Editing a minibinder against a Chitinimonas thioredoxin family protein

The starting design is a 91-residue minibinder: NIARMILNYVRRNYEAMKELMKKIGGFSEEKRERLSRLFPQMTEILGFIEEFVEELEKNGYSPELMKKIKKALRIFLRLVEFFLKVFNEPD

Its target is a thioredoxin family protein from Chitinimonas: MTERVLLTLFGREYCGLCQQMREELHLLAPDLNLDVIWFDIDDDDAVEARYTEMVPVLTGLGDEVICFYHLDRYKLEAYLARQSLG

Structure prediction before any mutation:
């Protein structure tokens, strides 16, 4: 992988699971070469409707859902492996 | 005072949603799971509103705390809307 892998974390304020996954990703980002964008779903009605039952939701390219609710390191690393093969 | 009114309003709505959660036993597994993902978010938001109102009453008016309370209220009310939509959908 020649560049940092861009991920988006969808969540909301006052959501403990969301903040926990956000913090876990910040800790992993240097070692896994991640660039994690935070998106507050309450800032956009369509995004809120899409993800409110799932937050936190970690996505990659093309809005592919990597995992939701709890960080799944196995699924994250599998996604990253697929990106490096391309 | 307004902060306390908001908390009391949220508590009443929360208790109403909690009563509805007791009635979901006959729903499909999928519908129960969806409601079980929404309801705990309401519980958590109530906890934050309680914390913010307590802090505001202890330390006096704070525009920053009031802004947090109002945002938490908006999120809570949206969650109630989503919950009721799922609850009332045909199973």
């Amino acid at each position: 992988m020649t560049e940092r892998v861009l991920l988006t974390l969808f969540g909301r304020e006052y959501c403990g699971l969301c903040q926990q996954m956000r913090e876990e990703l910040h800790l992993l980002a240097p070692d896994l070469n991640l660039d994690v964008i935070w998106f507050d779903i309450d800032d956009d009605d369509a995004v809120e409707a899409r993800y409110t039952e799932m937050v936190p939701v970690l996505t990659g390219l093309g809005d592919e859902v990597i995992c939701f609710y709890h960080l799944d390191r196995y699924k994250l690393e599998a996604y990253l492996a697929r990106q490096s093969l391309g | 005072n307004i902060a306390r009114m908001i908390l009391n309003y949220v508590r009443r709505n929360y208790e109403a949603m909690k009563e509805l959660m007791k009635k979901i036993g006959g729903f499909s597994e999928e519908k129960r799971e969806r409601l079980s993902r929404l309801f705990p978010q309401m519980t958590e938001i109530l906890g934050f509103i309680e914390e913010f109102v307590e802090e505001l009453e202890k330390n006096g008016y704070s525009p920053e705390l009031m802004k947090k309370i109002k945002k938490a209220l908006r999120i809570f009310l949206r969650l109630v809307e989503f919950f009721l939509k799922v609850f009332n959908e045909p199973d």

The binder rests its second and third helices on the target. Nonpolar side chains gather around the target's Tyr14, while basic ones pair with the target's Glu13, Asp40, Glu48 and Glu53. All structures and outcomes here come from computation, not from measurement. Each step edits the template, meaning the best design so far.

1. What do Arg74His and Leu79Asp do in helix 3? Arg74 hydrogen-bonds to the backbone of target Asp42, and Leu79 grazes target Arg12 and Thr52. The pair is predicted to impair binding severely. No reliable pose emerges, but removing a positive charge and adding a negative one plausibly suits this acidic surface poorly.

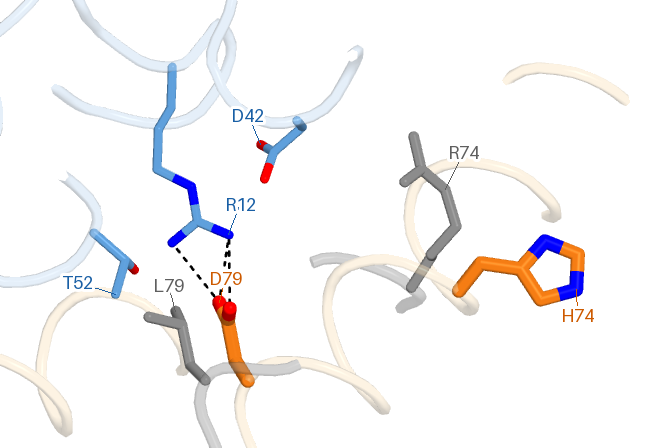
Leu79Asp and Arg74His are shown with old side chains in gray, new ones in orange, and target Arg12, Asp42 and Thr52 in blue. In every panel, a dashed line is a polar contact in that particular model; only those that persist from model to model count as bonds in the text.

2. How do Phe48Met in helix 2 and Ile75Val in helix 3 fare? Both original residues touch target Tyr14, and Ile75 also meets target Arg12 and Asp42. The predicted effect is strongly negative. Met48 still reaches the tyrosine, but Val75 does not, and binder Lys71 stops packing against target Glu13. The smaller side chains may fill this patch less well.

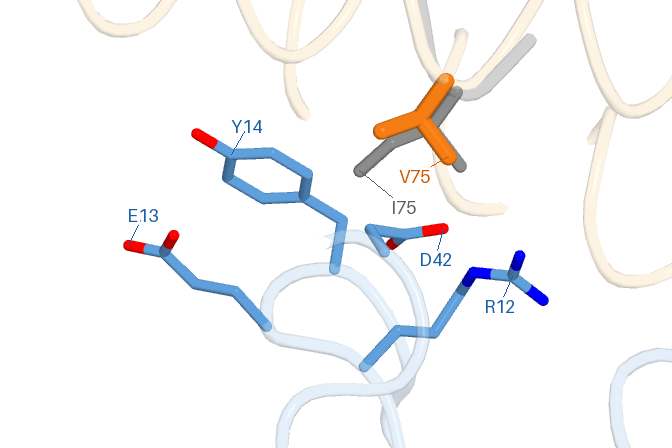
Ile75Val is shown with target Arg12, Glu13, Tyr14 and Asp42.

3. What follows from Arg37Gln with Ile75Met? Arg37, in helix 2, lies against target Glu53 and Phe68, and Ile75 against target Arg12, Tyr14 and Asp42. These edits are expected to reduce affinity greatly. The binder cannot be placed with confidence, so contacts offer no explanation.

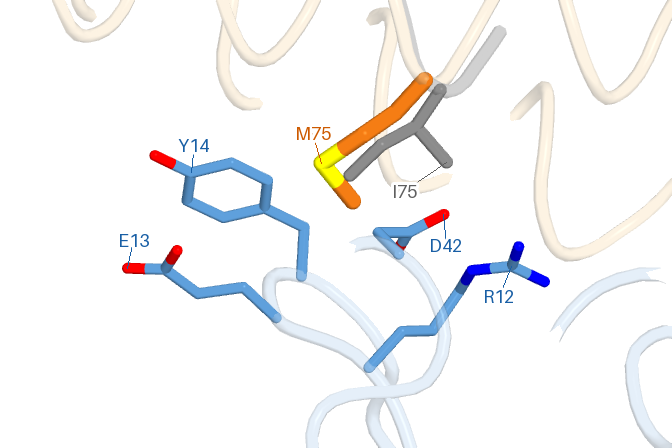
Ile75Met appears beside target Arg12, Glu13, Tyr14 and Asp42.

4. What if helix 3 takes Val80Leu and Phe82His? Val80 has no lasting target contact, while Phe82 touches target Glu48, Ala49 and Thr52. This step is predicted to improve binding, and both edits enter the template. His82 touches target Thr52 and hydrogen-bonds to target Glu53, while binder Arg78 moves its salt bridging from target Glu48 to Asp42 and Asp45. A polar ring may suit this acidic patch, though Leu80, still without a steady contact, could contribute indirectly.

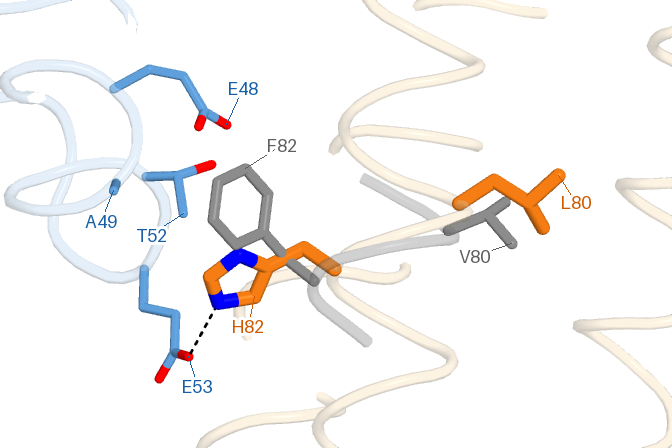
Phe82His and Val80Leu are drawn with target Glu48, Ala49, Thr52 and Glu53.

5. Where do Arg34Phe and Ile75Leu lead? Arg34, in helix 2, forms a salt bridge with target Glu53, and Ile75 meets target Arg12, Tyr14 and Asp42. Together they are predicted to diminish binding. Phe34 touches the glutamate without pairing charges, Leu75 loses target Arg12, and binder Arg78 comes close to that same arginine. Poorer charge matching and looser packing may both matter.

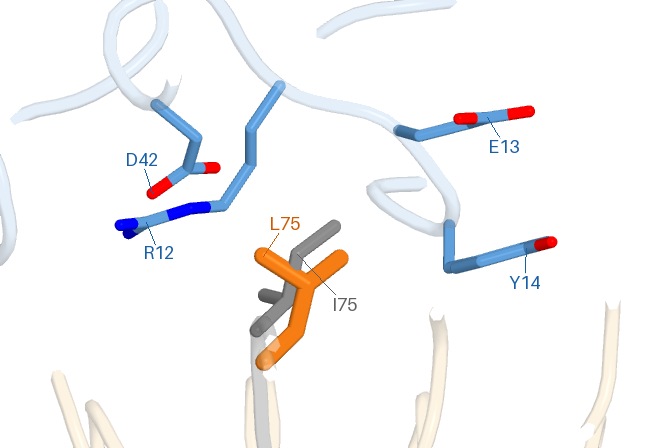
Ile75Leu is shown among target Arg12, Glu13, Tyr14 and Asp42.

6. What comes of Leu38Tyr and Leu79Asn? In the template, Leu38 of helix 2 contacts target Glu53, and Leu79 contacts target Arg12. The edits are expected to reduce affinity sharply. No dependable pose is found; added bulk at one site or polarity at the other might disturb the helices' packing.

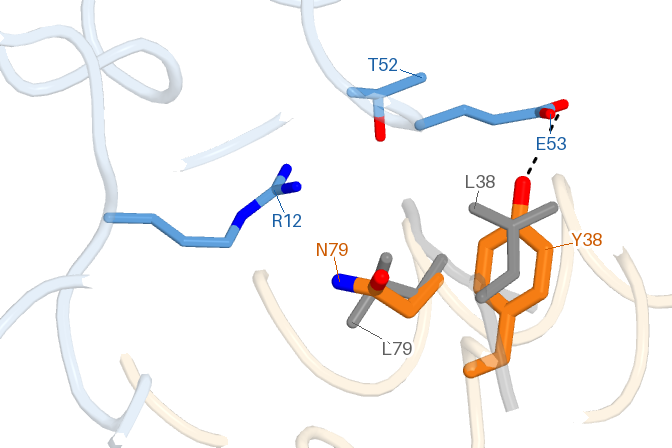
Leu38Tyr and Leu79Asn appear with target Arg12, Thr52 and Glu53.

7. How does helix 2 respond to Gln41Ile and Phe48Val? Gln41 hydrogen-bonds to target Arg12 and the backbone of target Thr52, while Phe48 leans on target Tyr14. A large negative effect is predicted. Val48 keeps its contact, but Ile41 only brushes the target. Its side chain cannot form hydrogen bonds, which probably explains part of the loss.

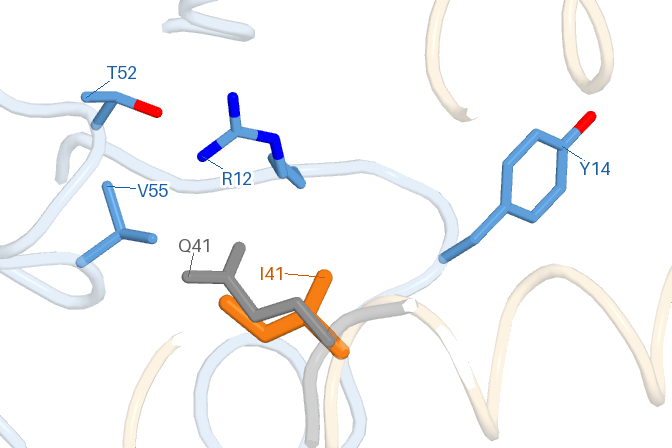
Gln41Ile is drawn beside target Arg12, Tyr14, Thr52 and Val55.

8. What about Arg37Pro and Glu44Arg, both in helix 2? Arg37 now hydrogen-bonds to target Tyr69, while Glu44 touches target Cys15 and bonds to the backbone of target Gly16. The pair is predicted to diminish binding greatly. The pose is uncertain, but proline may break the helix, and arginine cannot accept hydrogen bonds as glutamate does.

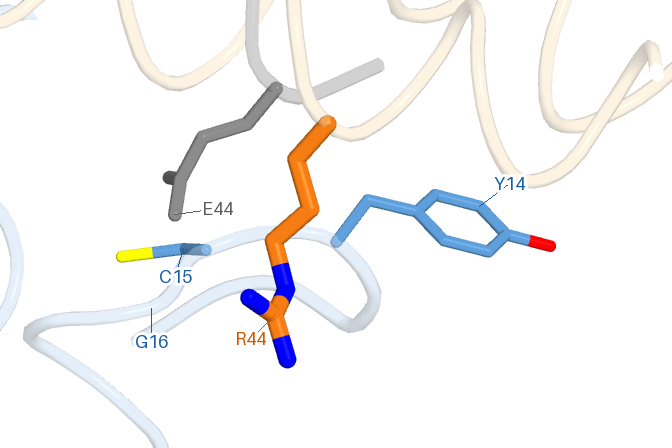
Glu44Arg is shown with target Tyr14, Cys15 and Gly16.

9. What happens with Glu44Ser and Ile75His? Glu44 meets target Cys15 and Gly16, and Ile75 meets target Arg12, Tyr14 and Asp42. This step is predicted to impair binding heavily. Ser44 bonds to the backbone of target Tyr14 and Gly16, but His75 retains only target Asp42, and binder Lys71 loses its salt bridge to target Asp40. Those losses may outweigh serine's bonds.

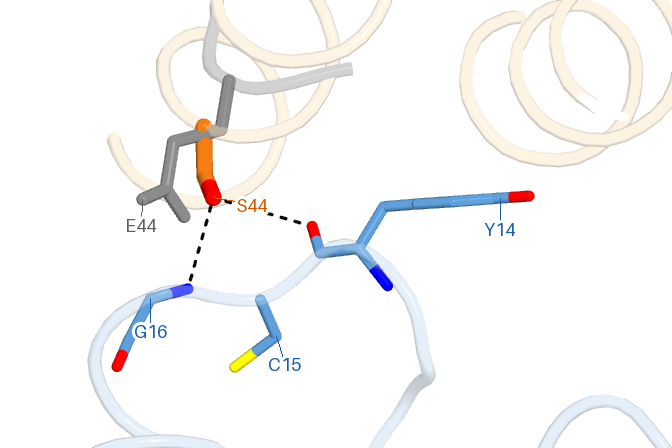
Glu44Ser appears beside target Tyr14, Cys15 and Gly16.

10. How do Arg34Val and Leu38Tyr play out? Both original residues rest on target Glu53, with Arg34 adding a salt bridge. The predicted effect is strongly negative. There is no trustworthy pose to inspect, though valine cannot form that bridge and tyrosine may crowd the site.

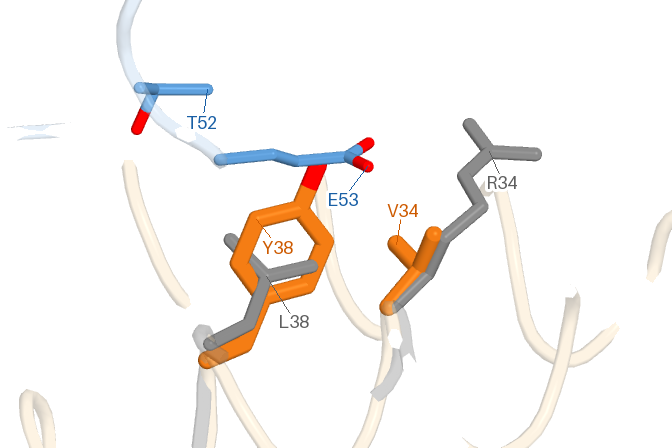
Leu38Tyr and Arg34Val are laid onto the template's pose near target Thr52 and Glu53.

11. What do Ala72Leu and Ile75Thr bring to helix 3? Both original residues contact target Tyr14, and Ile75 also reaches target Arg12 and Asp42. Predicted binding is essentially unchanged, so the template stays. Leu72 touches the tyrosine, while Thr75 keeps the other two partners and hydrogen-bonds to the aspartate. That bond or the larger leucine may offset lost packing.

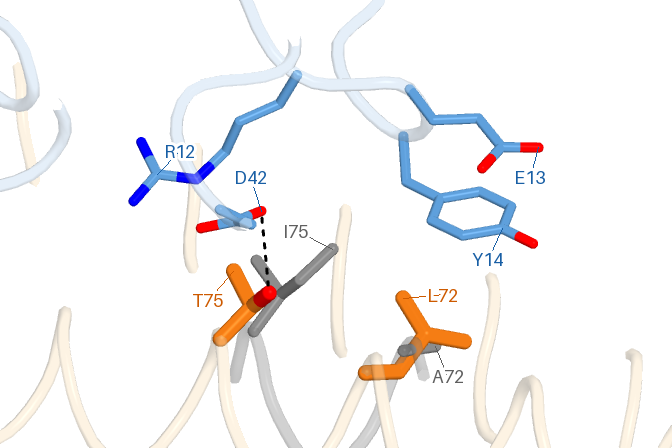
Ile75Thr and Ala72Leu are shown with target Arg12, Glu13, Tyr14 and Asp42.

12. What results from Glu44Leu and Val86Ile? Glu44 engages target Cys15 and Gly16, while Val86, in helix 3, skims target Glu53. The edits are expected to reduce affinity substantially. Ile86 remains peripheral, Leu44 keeps the cysteine contact without the backbone bond, and binder Gln41 loses its bond to target Arg12. The missing hydrogen bonds are a likely cause.

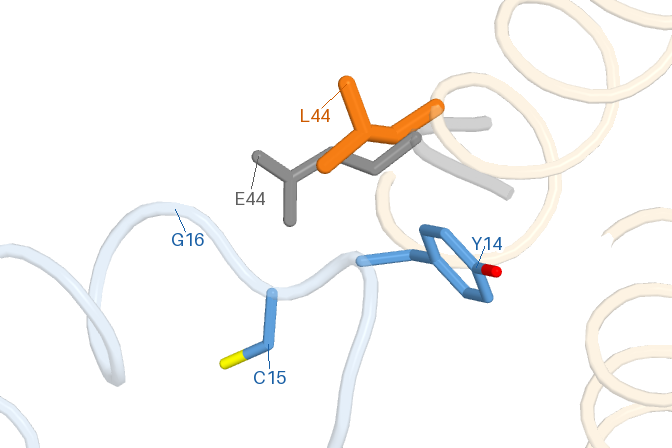
Glu44Leu is drawn with target Tyr14, Cys15 and Gly16.

13. How does Glu44Arg fare alongside Ile75Ala? Glu44 bonds to the backbone of target Gly16, and Ile75 spans target Arg12, Tyr14 and Asp42. The combination is predicted to diminish binding steeply. Arg44 touches target Tyr14 and Cys15 without that bond, and Ala75 reaches only the tyrosine. Both helices seem to lose anchoring.

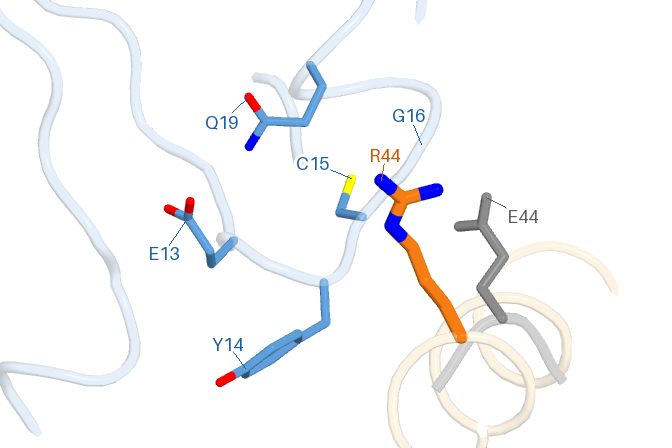
Glu44Arg appears among target Glu13, Tyr14, Cys15, Gly16 and Gln19.

14. What is the effect of Glu44Met with Arg78Gly? Glu44 sits at target Cys15 and Gly16, while Arg78, in helix 3, forms salt bridges with target Asp42 and Asp45. The step is predicted to impair binding severely. No clear pose results; the loss of both charged groups and glycine's tendency to loosen helices are plausible reasons.

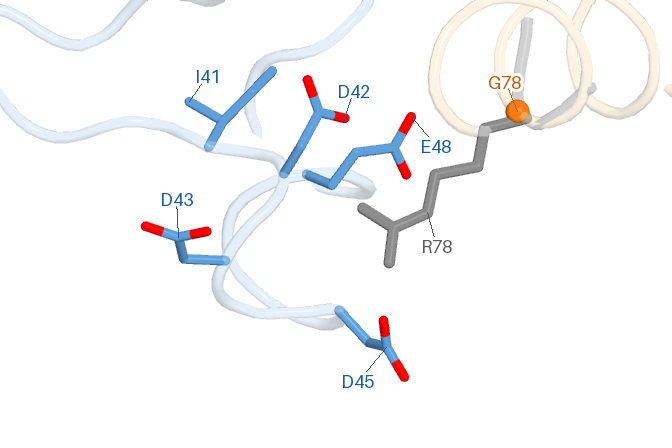
Arg78Gly is laid onto the template's pose near target Asp42, Asp45 and Glu48.

15. Where do Lys23Leu and Ala72Leu take the design? Lys23, in helix 1, makes no persistent target contact, and Ala72 touches target Tyr14. The pair is predicted to boost binding, and both edits join the template. Leu72 lies against the tyrosine as binder Ile45 and Ile75 lose it, and binder His82 gains target Ala49. Leucine may cover the ring better, although Leu23 could help from outside the interface.

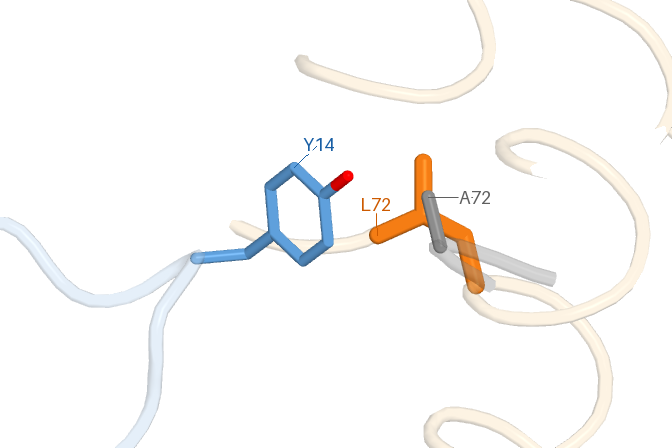
Ala72Leu is shown beside target Tyr14.

16. What do Phe48Leu and Leu72Asp change? Both template residues press against target Tyr14. The edits are expected to reduce affinity greatly and are not kept. The pose is unresolved, but a smaller side chain and a new charge probably spoil the tyrosine's nonpolar surroundings.

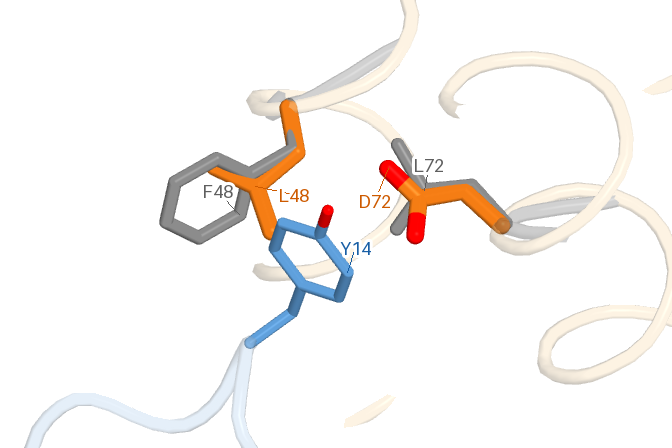
Phe48Leu and Leu72Asp are laid onto the template's pose beside target Tyr14.

The best design carries Lys23Leu, Ala72Leu, Val80Leu and Phe82His, which together are predicted to improve binding over the start: NIARMILNYVRRNYEAMKELMKLIGGFSEEKRERLSRLFPQMTEILGFIEEFVEELEKNGYSPELMKKIKKLLRIFLRLLEHFLKVFNEPD

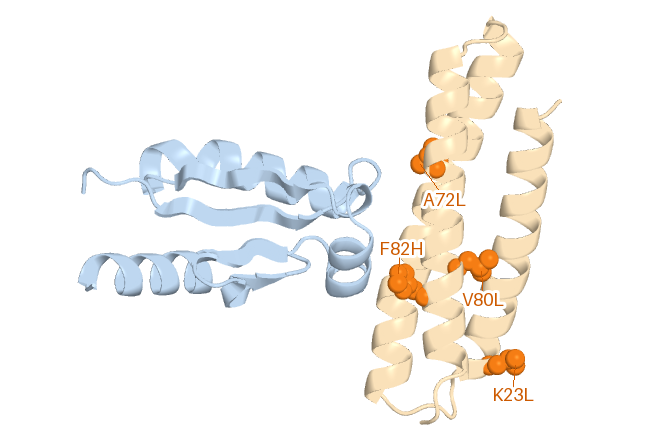
The final complex shows the target in pale blue, the binder in pale orange, and side chains that differ from the start as orange spheres.

What, then, does this target want from a binder? Every step pairs two edits, so preferences at single positions remain inferences. The predictions favor nonpolar cover for target Tyr14 from binder Phe48, Phe52 and Leu72, with Ile75 and Leu79 against target Arg12. Threonine at binder position 75 is tolerated alongside Leu72.

Around that patch, they favor hydrogen bonds from binder Gln41 to target Arg12 and Thr52, and from binder Glu44 and Arg74 to the backbone of target Gly16 and Asp42, respectively. The acidic surface suits basic or polar partners: binder Arg34 for target Glu53, binder Lys71 for target Glu13 and Asp40, and binder Arg78 and His82 for target Glu48. The predictions argue against removing these polar anchors, and against giving the binder aspartate at 72 or 79, tyrosine at 38, or proline or glycine within its contacting helices.